A tryptophan sits in a surface loop of this target, a peptidase S53 domain-containing protein from a Chloroflexota bacterium, near several phenylalanines and a strand available for pairing. The binder is a 74-residue minibinder. Nobody has measured binding here: every structure and outcome is a computer prediction.

The target: MTFLSSSGDNGATDYTDLPATKLSPTATTSFPADDPWVTSVGGTSMIRNGTTIQEKVWNSNGGGSGGGFSDFFTAPAFQKALPASVQSLLKNRRGVPDVAGDADPLTGMVSYQDGTWILAGGTSASAPLWAGLIAIANQMAGHPLGFINPGLYKLSQSSNYTQDFHDITNGNNSVNYKGVTVPGYSAVPGWDPTTGLGTPNAEKLLPDLIAAMK

The starting binder: QRVRDFDPPFVDVPGEPMTARFRVRIDDGDGDVKDARVLIELIDRDGNVIDSRLFAATVRNEVVVIDSDRELDH

Predicted complex (target, then binder):
Amino acid sequence: MTFLSSSGDNGATDYTDLPATKLSPTATTSFPADDPWVTSVGGTSMIRNGTTIQEKVWNSNGGGSGGGFSDFFTAPAFQKALPASVQSLLKNRRGVPDVAGDADPLTGMVSYQDGTWILAGGTSASAPLWAGLIAIANQMAGHPLGFINPGLYKLSQSSNYTQDFHDITNGNNSVNYKGVTVPGYSAVPGWDPTTGLGTPNAEKLLPDLIAAMK
Amino acid sequence: QRVRDFDPPFVDVPGEPMTARFRVRIDDGDGDVKDARVLIELIDRDGNVIDSRLFAATVRNEVVVIDSDRELDH
Repeated sequence: MTFLSSSGDNGATDYTDLPATKLSPTATTSFPADDPWVTSVGGTSMIRNGTTIQEKVWNSNGGGSGGGFSDFFTAPAFQKALPASVQSLLKNRRGVPDVAGDADPLTGMVSYQDGTWILAGGTSASAPLWAGLIAIANQMAGHPLGFINPGLYKLSQSSNYTQDFHDITNGNNSVNYKGVTVPGYSAVPGWDPTTGLGTPNAEKLLPDLIAAMK
Repeated sequence: QRVRDFDPPFVDVPGEPMTARFRVRIDDGDGDVKDARVLIELIDRDGNVIDSRLFAATVRNEVVVIDSDRELDH
């Protein structure tokens, strides 16, 4: 089985209590997104500019892509192989998210729920998109891929990375809403703590992921 | 109902190494399910469950989406 979770909707922080009422005043990752055996999915905003689509870190309308570094889990093997510049950020912590998808409600993602139309958004929308992609990959492979993080991160270090992913290099997940101000992280080339490896180019990614998991 | 356990290798945490056990319960009887639950247990090296959390989930084609916004009482 492949386990997916959203990275959270509170940018560089998360709630500290159950039920969720108060955001942490310090940077905090979400559980189960920071579990090393979960593939965590962050959020992007898609901006159409004429015929060009640009992507940046989702951080709008009182929410943003969950991401940062776990205070609980150390860096798993699949993140220890990332470049030295990323290792300096990780500091032997599990980085979140692993990947991303469209999550911005202001970019007009509409879904039908319980007999009404709603404006769907947040990383609750991006995680099911990735689930659909992996379900297709399982059918293409003729067997379940299982734990996909090693394959995803292997591709990120290959010549296929820029074809398989749209790398996100613009935006940040800093929080200035819901009663807190929490400095977040900026998107950078390669893996980053806002959108991970980036968003999928499914036509290239799915065959390459299946091959990488062999 | 079908129950499936997933027991990954231990990972390092501050203090003691541990792993997560994922117990996926599928309450459909028919296979593909939109209404599932995932129990995540944190397990120490001696096999003791030191923490557990239950989430609503969906399961399709061997893919589980854990609904982190729907933690369940257990």

Each candidate makes swaps in the reference, the best binder so far, and is compared with it.

Would methionine in place of Phe6, with glycine in place of Val63, compromise the binder's hold? Yes, severely, in the prediction. Phe6 lay against the target's Phe3, and Val63 nestled among its Leu4, Ala131, Ile134 and Ala135. The binder now adopts a different pose, plausibly because flexible methionine and tiny glycine cannot replace those hydrophobic anchors.

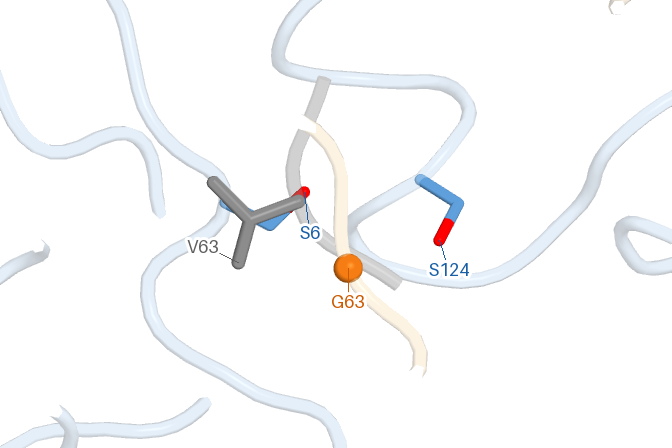
Glycine in place of Val63 near target Ser6 and Ser124, with the old binder overlaid on the new pose (old side chain gray, new orange, target blue). These views use one predicted model apiece and draw its polar contacts as dashes; the discussion ignores those that don't recur across predictions.

Does leucine in place of Val13 make a weaker binder? No, predicted binding is about unchanged. Valine touched the target's Phe72 and Phe73, while leucine only grazes its Pro36. The contacts do not explain why that loss is tolerated.

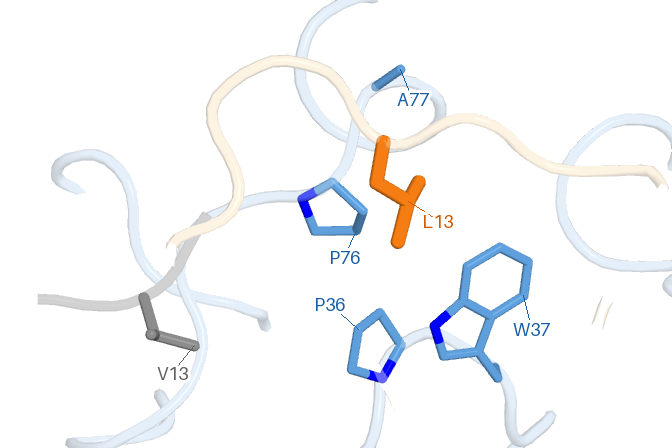
Leucine in place of Val13, old binder overlaid, near target Pro36 and Trp37.

Do isoleucine in place of Val38 and tryptophan in place of Arg53 improve or worsen binding? They worsen it, the model says. Isoleucine leans further onto the target's Phe3, and tryptophan keeps arginine's contact with target Phe31. But the binder's Ile66 loses Phe3, so the added bulk may disturb the neighbors.

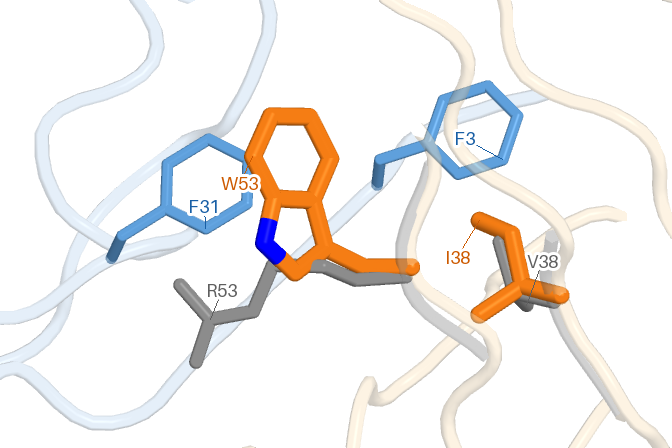
Isoleucine in place of Val38 and tryptophan in place of Arg53, with target Phe3 and Phe31.

With glutamate in place of Arg4 and aspartate in place of Glu62, would the binder lose grip? No, its predicted grip stays much the same. Position 4 touches the target's Met1 with either charge. The shorter Asp62 lets go of Met1 but keeps target Pro144 and the backbone pairing with target Thr2.

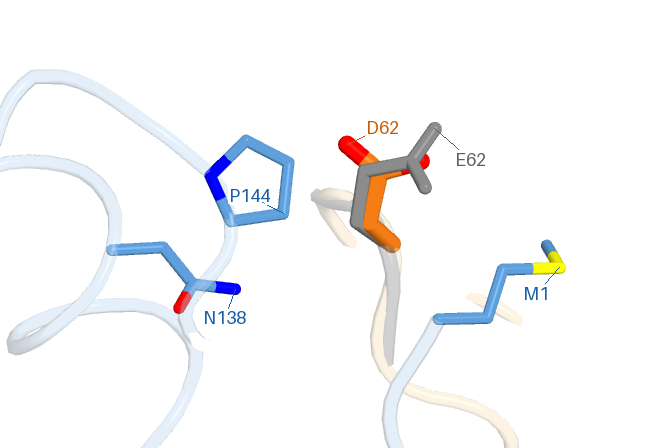
Aspartate in place of Glu62, with target Met1, Asn138 and Pro144.

Do valine in place of Pro9 and isoleucine in place of Glu62 improve recognition? No, predicted recognition is far worse. Pro9 rested on and hydrogen-bonded to the target's Trp37, and Glu62 paired with its Thr2. The model now cannot place the binder reliably. Losing proline's rigidity might matter, but either swap could be responsible.

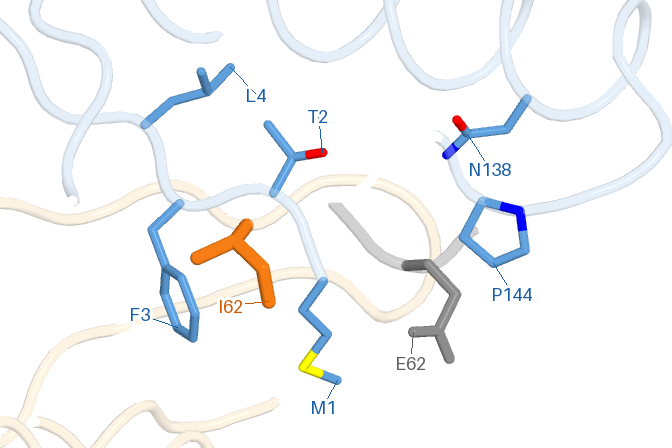
Isoleucine in place of Glu62, laid onto the earlier pose near target Met1, Thr2 and Pro144.

Would valine in place of both Pro8 and Arg53 compromise the hold? Unlikely; the modelled hold barely moves. The valines inherit the old contacts, with the target's Trp37 and Phe31 respectively. Arginine was probably offering Phe31 its hydrocarbon stem more than its charge.

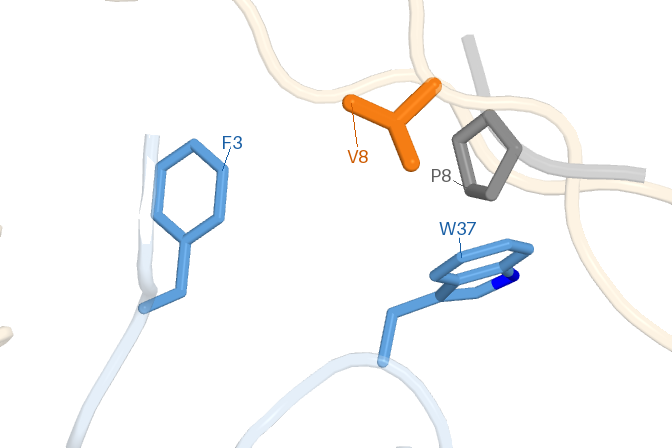
Valine in place of Pro8, with target Phe3 and Trp37.

Does glutamine in place of Ile40 make a weaker binder? Yes, it is predicted to. Isoleucine covered the target's Phe31 and Pro32, whereas glutamine keeps only Phe31. A polar amide seems a poor partner for these nonpolar rings.

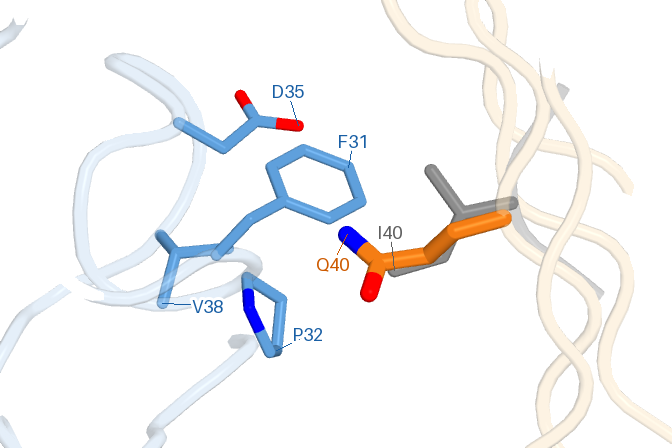
Glutamine in place of Ile40, with target Phe31 and Pro32.

What do alanine in place of Val64 and lysine in place of Ser68 do to binding? They improve it in the model, and this candidate becomes the reference. Alanine preserves valine's backbone pairing with the target's Thr2 and Leu4 and its contacts with Met1 and Phe3. Serine hardly reached the target, but lysine stretches along target Ser7, Gly8 and Pro32 and forms a salt bridge with Asp14. That bridge is an appealing explanation, though neither swap is tested alone.

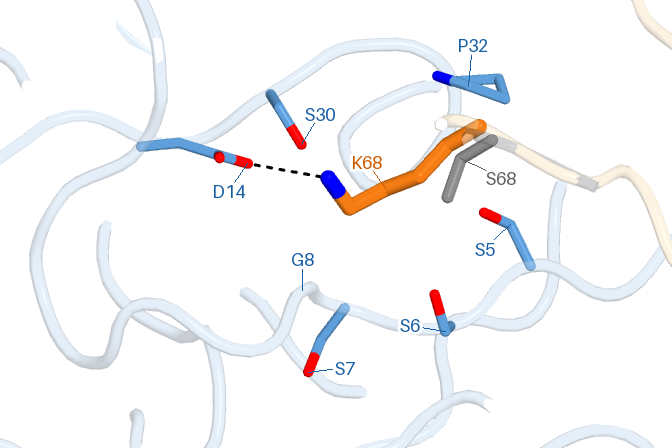
Lysine in place of Ser68, with target Ser7, Gly8, Asp14 and Pro32.

With phenylalanine in place of Pro8, would the binder lose grip? No, its predicted grip tightens, and the swap joins the reference. Proline touched only the target's Trp37; phenylalanine reaches its Phe3 as well. The larger ring appears to link these aromatic residues into one cluster.

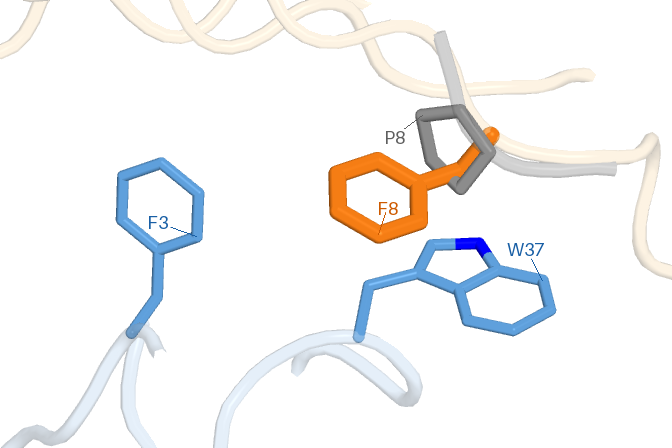
Phenylalanine in place of Pro8, with target Phe3 and Trp37.

Do histidine in place of Asp12 and arginine in place of Glu71 improve recognition? No, computed recognition is essentially unaffected. Position 12 trades a hydrogen bond to the target's Thr74 for contact with its Phe72, and arginine settles closer to target Leu18. The binder's Val11 takes over bonding to Thr74 but leaves target Trp37, so gains and losses may cancel.

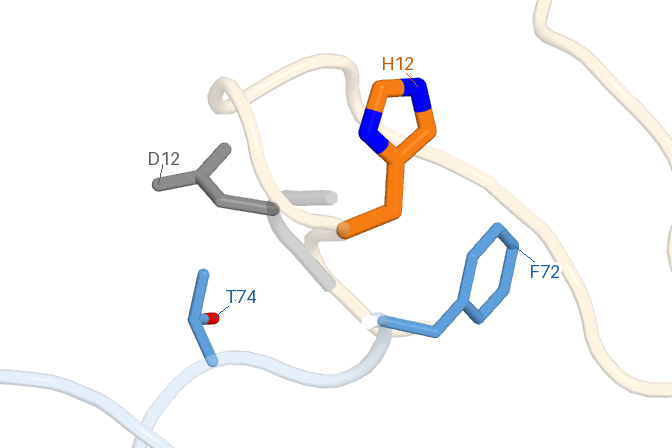
Histidine in place of Asp12, old binder overlaid, with target Phe72 and Thr74.

Would aspartate in place of both Gln1 and Met18 compromise the hold? Yes, the predicted hold suffers. Position 1 has no lasting contact either way. Methionine lay on the target's Phe72, which aspartate abandons, and the binder's Phe22 slips off target Phe3 and Val38. A charge at a formerly hydrophobic contact is the likelier cause.

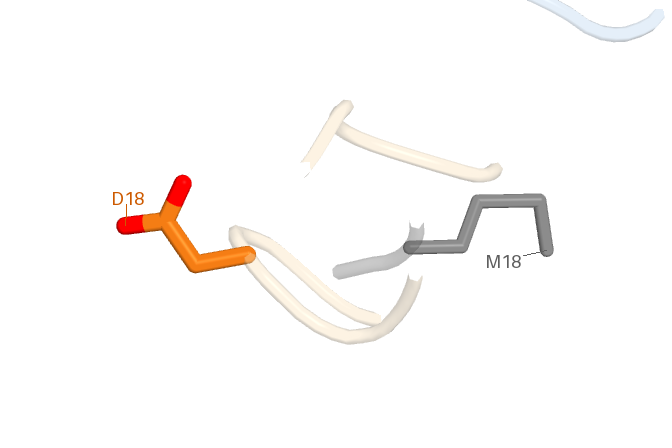
Aspartate in place of Met18, old binder overlaid, with no target residue close enough to draw.

Do isoleucine in place of Phe8 and arginine in place of Lys68 make a weaker binder? Yes, weaker by prediction. Arginine keeps the salt bridge to the target's Asp14 and adds a hydrogen bond to its Ser30. Isoleucine retains target Trp37 but loses Phe3, making the missing ring the main suspect.

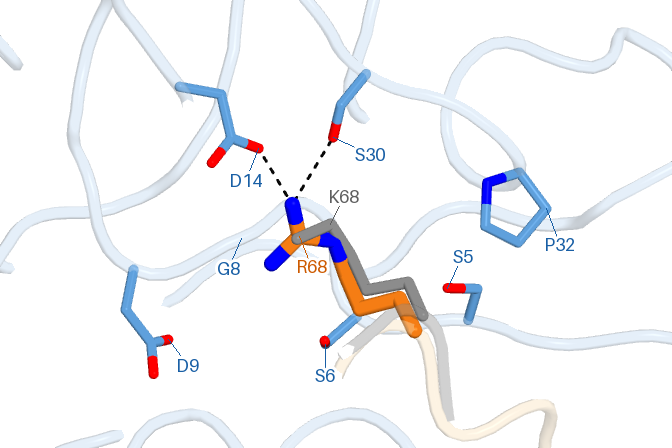
Arginine in place of Lys68, with target Asp14, Ser30 and Pro32.

Does leucine in place of Val63 improve or worsen binding? It worsens predicted binding. Leucine still meets the target's Ala131, Ile134 and Ala135 but loses its Leu4, and the binder's Asn61 comes away from Ala135. This hollow between strand and helix seems sized for the shorter valine.

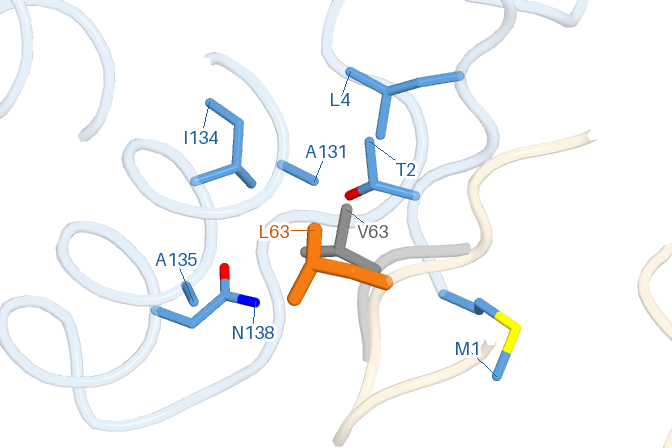
Leucine in place of Val63, with target Leu4, Ala131, Ile134 and Ala135.

With threonine in place of Val11, would the binder lose grip? No, the modelled grip tightens, making this the reference. Valine rested on the target's Pro36 and Trp37, while threonine pairs backbones with its Thr74, replacing the bond from the binder's Asp12. The binder's Phe10 now meets target Phe72 and Phe73. A more polar side chain may favor this shift, although a similar rearrangement brought no gain in the histidine candidate.

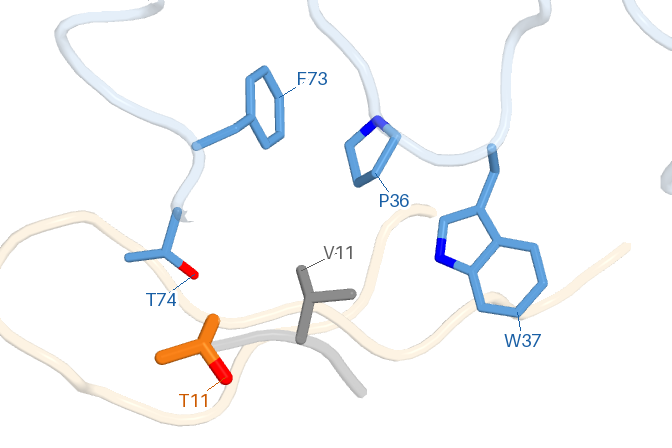
Threonine in place of Val11, with target Pro36, Trp37, Phe73 and Thr74.

Does aspartate in place of Glu62, now alone, improve recognition? No, predicted recognition stays about level. Aspartate keeps the target's Thr2 and Pro144 and adds a hydrogen bond to the backbone of its Met1. Either acid supports the strand pairing, which may be what counts.

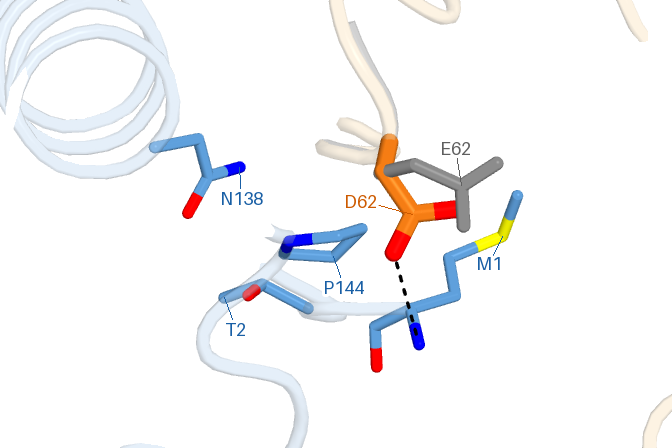
Aspartate in place of Glu62, with target Met1, Thr2 and Pro144.

Would arginine in place of Lys68, by itself, compromise the hold? Unlikely; the predicted hold is similar. Both positive side chains reach the target's Asp14, and arginine's hydrogen bond to target Ser30 brings no evident benefit. This points to Ile8 as the trouble in the earlier pair.

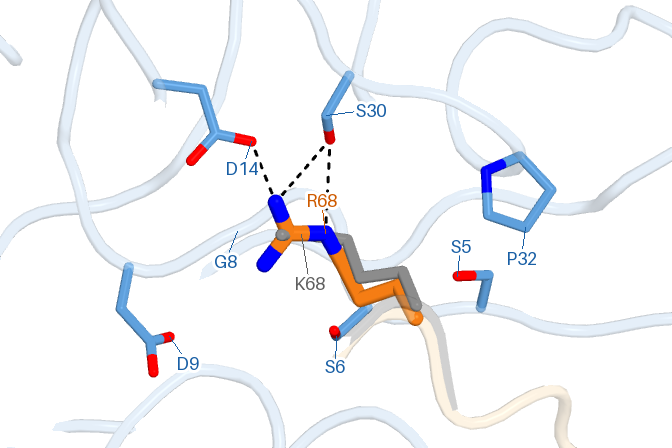
Arginine in place of Lys68, with target Gly8, Asp14 and Ser30.

Does lysine in place of Arg53 make a weaker binder? No, computed binding is about the same. Both lie against the target's Phe31, presumably through their hydrocarbon stems.

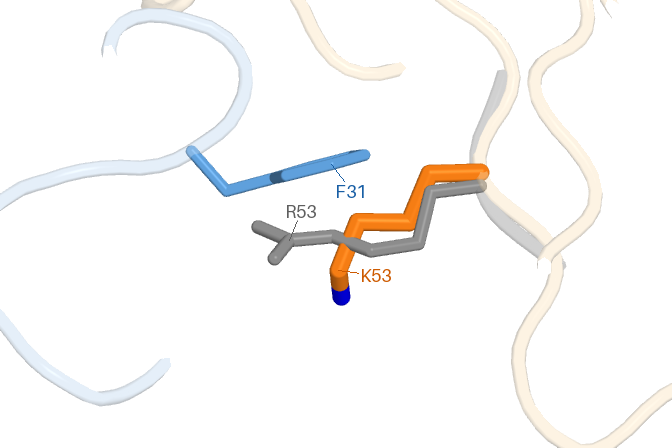
Lysine in place of Arg53, with target Phe31.

The best design is therefore the threonine candidate, carrying Phe8, Thr11, Ala64 and Lys68. It is predicted to bind far better than the starting binder, with a confidently modelled interface.

Its sequence: QRVRDFDFPFTDVPGEPMTARFRVRIDDGDGDVKDARVLIELIDRDGNVIDSRLFAATVRNEVAVIDKDRELDH

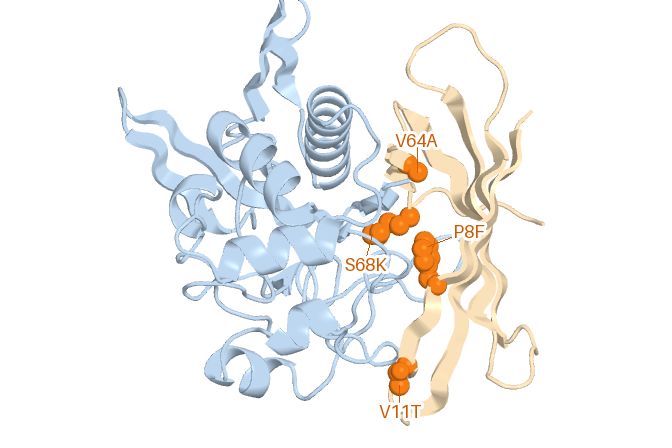
The final complex, target pale blue and binder pale orange, with side chains changed from the start as orange spheres.

So what does this target want? The predictions favor a binder strand that pairs with the target's Thr2 and Leu4 through positions 62, 64 and 66, with valine at 63 tucked against the target's helix. They favor hydrophobic cover for the target's rings: phenylalanine at 8 spanning Phe3 and Trp37, supported by the binder's Phe6, Pro9 and Phe22, and isoleucine at 40 over Phe31 and Pro32. Around the edges, they favor threonine at 11 beside target Thr74, and lysine or arginine at 68 facing target Asp14. Position 62 accepts either acid.

The predictions argue against leucine at 63, glutamine at 40 and, probably, a smaller side chain at 8 or aspartate at 18. The paired swaps that removed Phe6 with Val63, removed Pro9 with Glu62, or added bulk at 38 and 53 are also best avoided, though their individual effects remain unknown.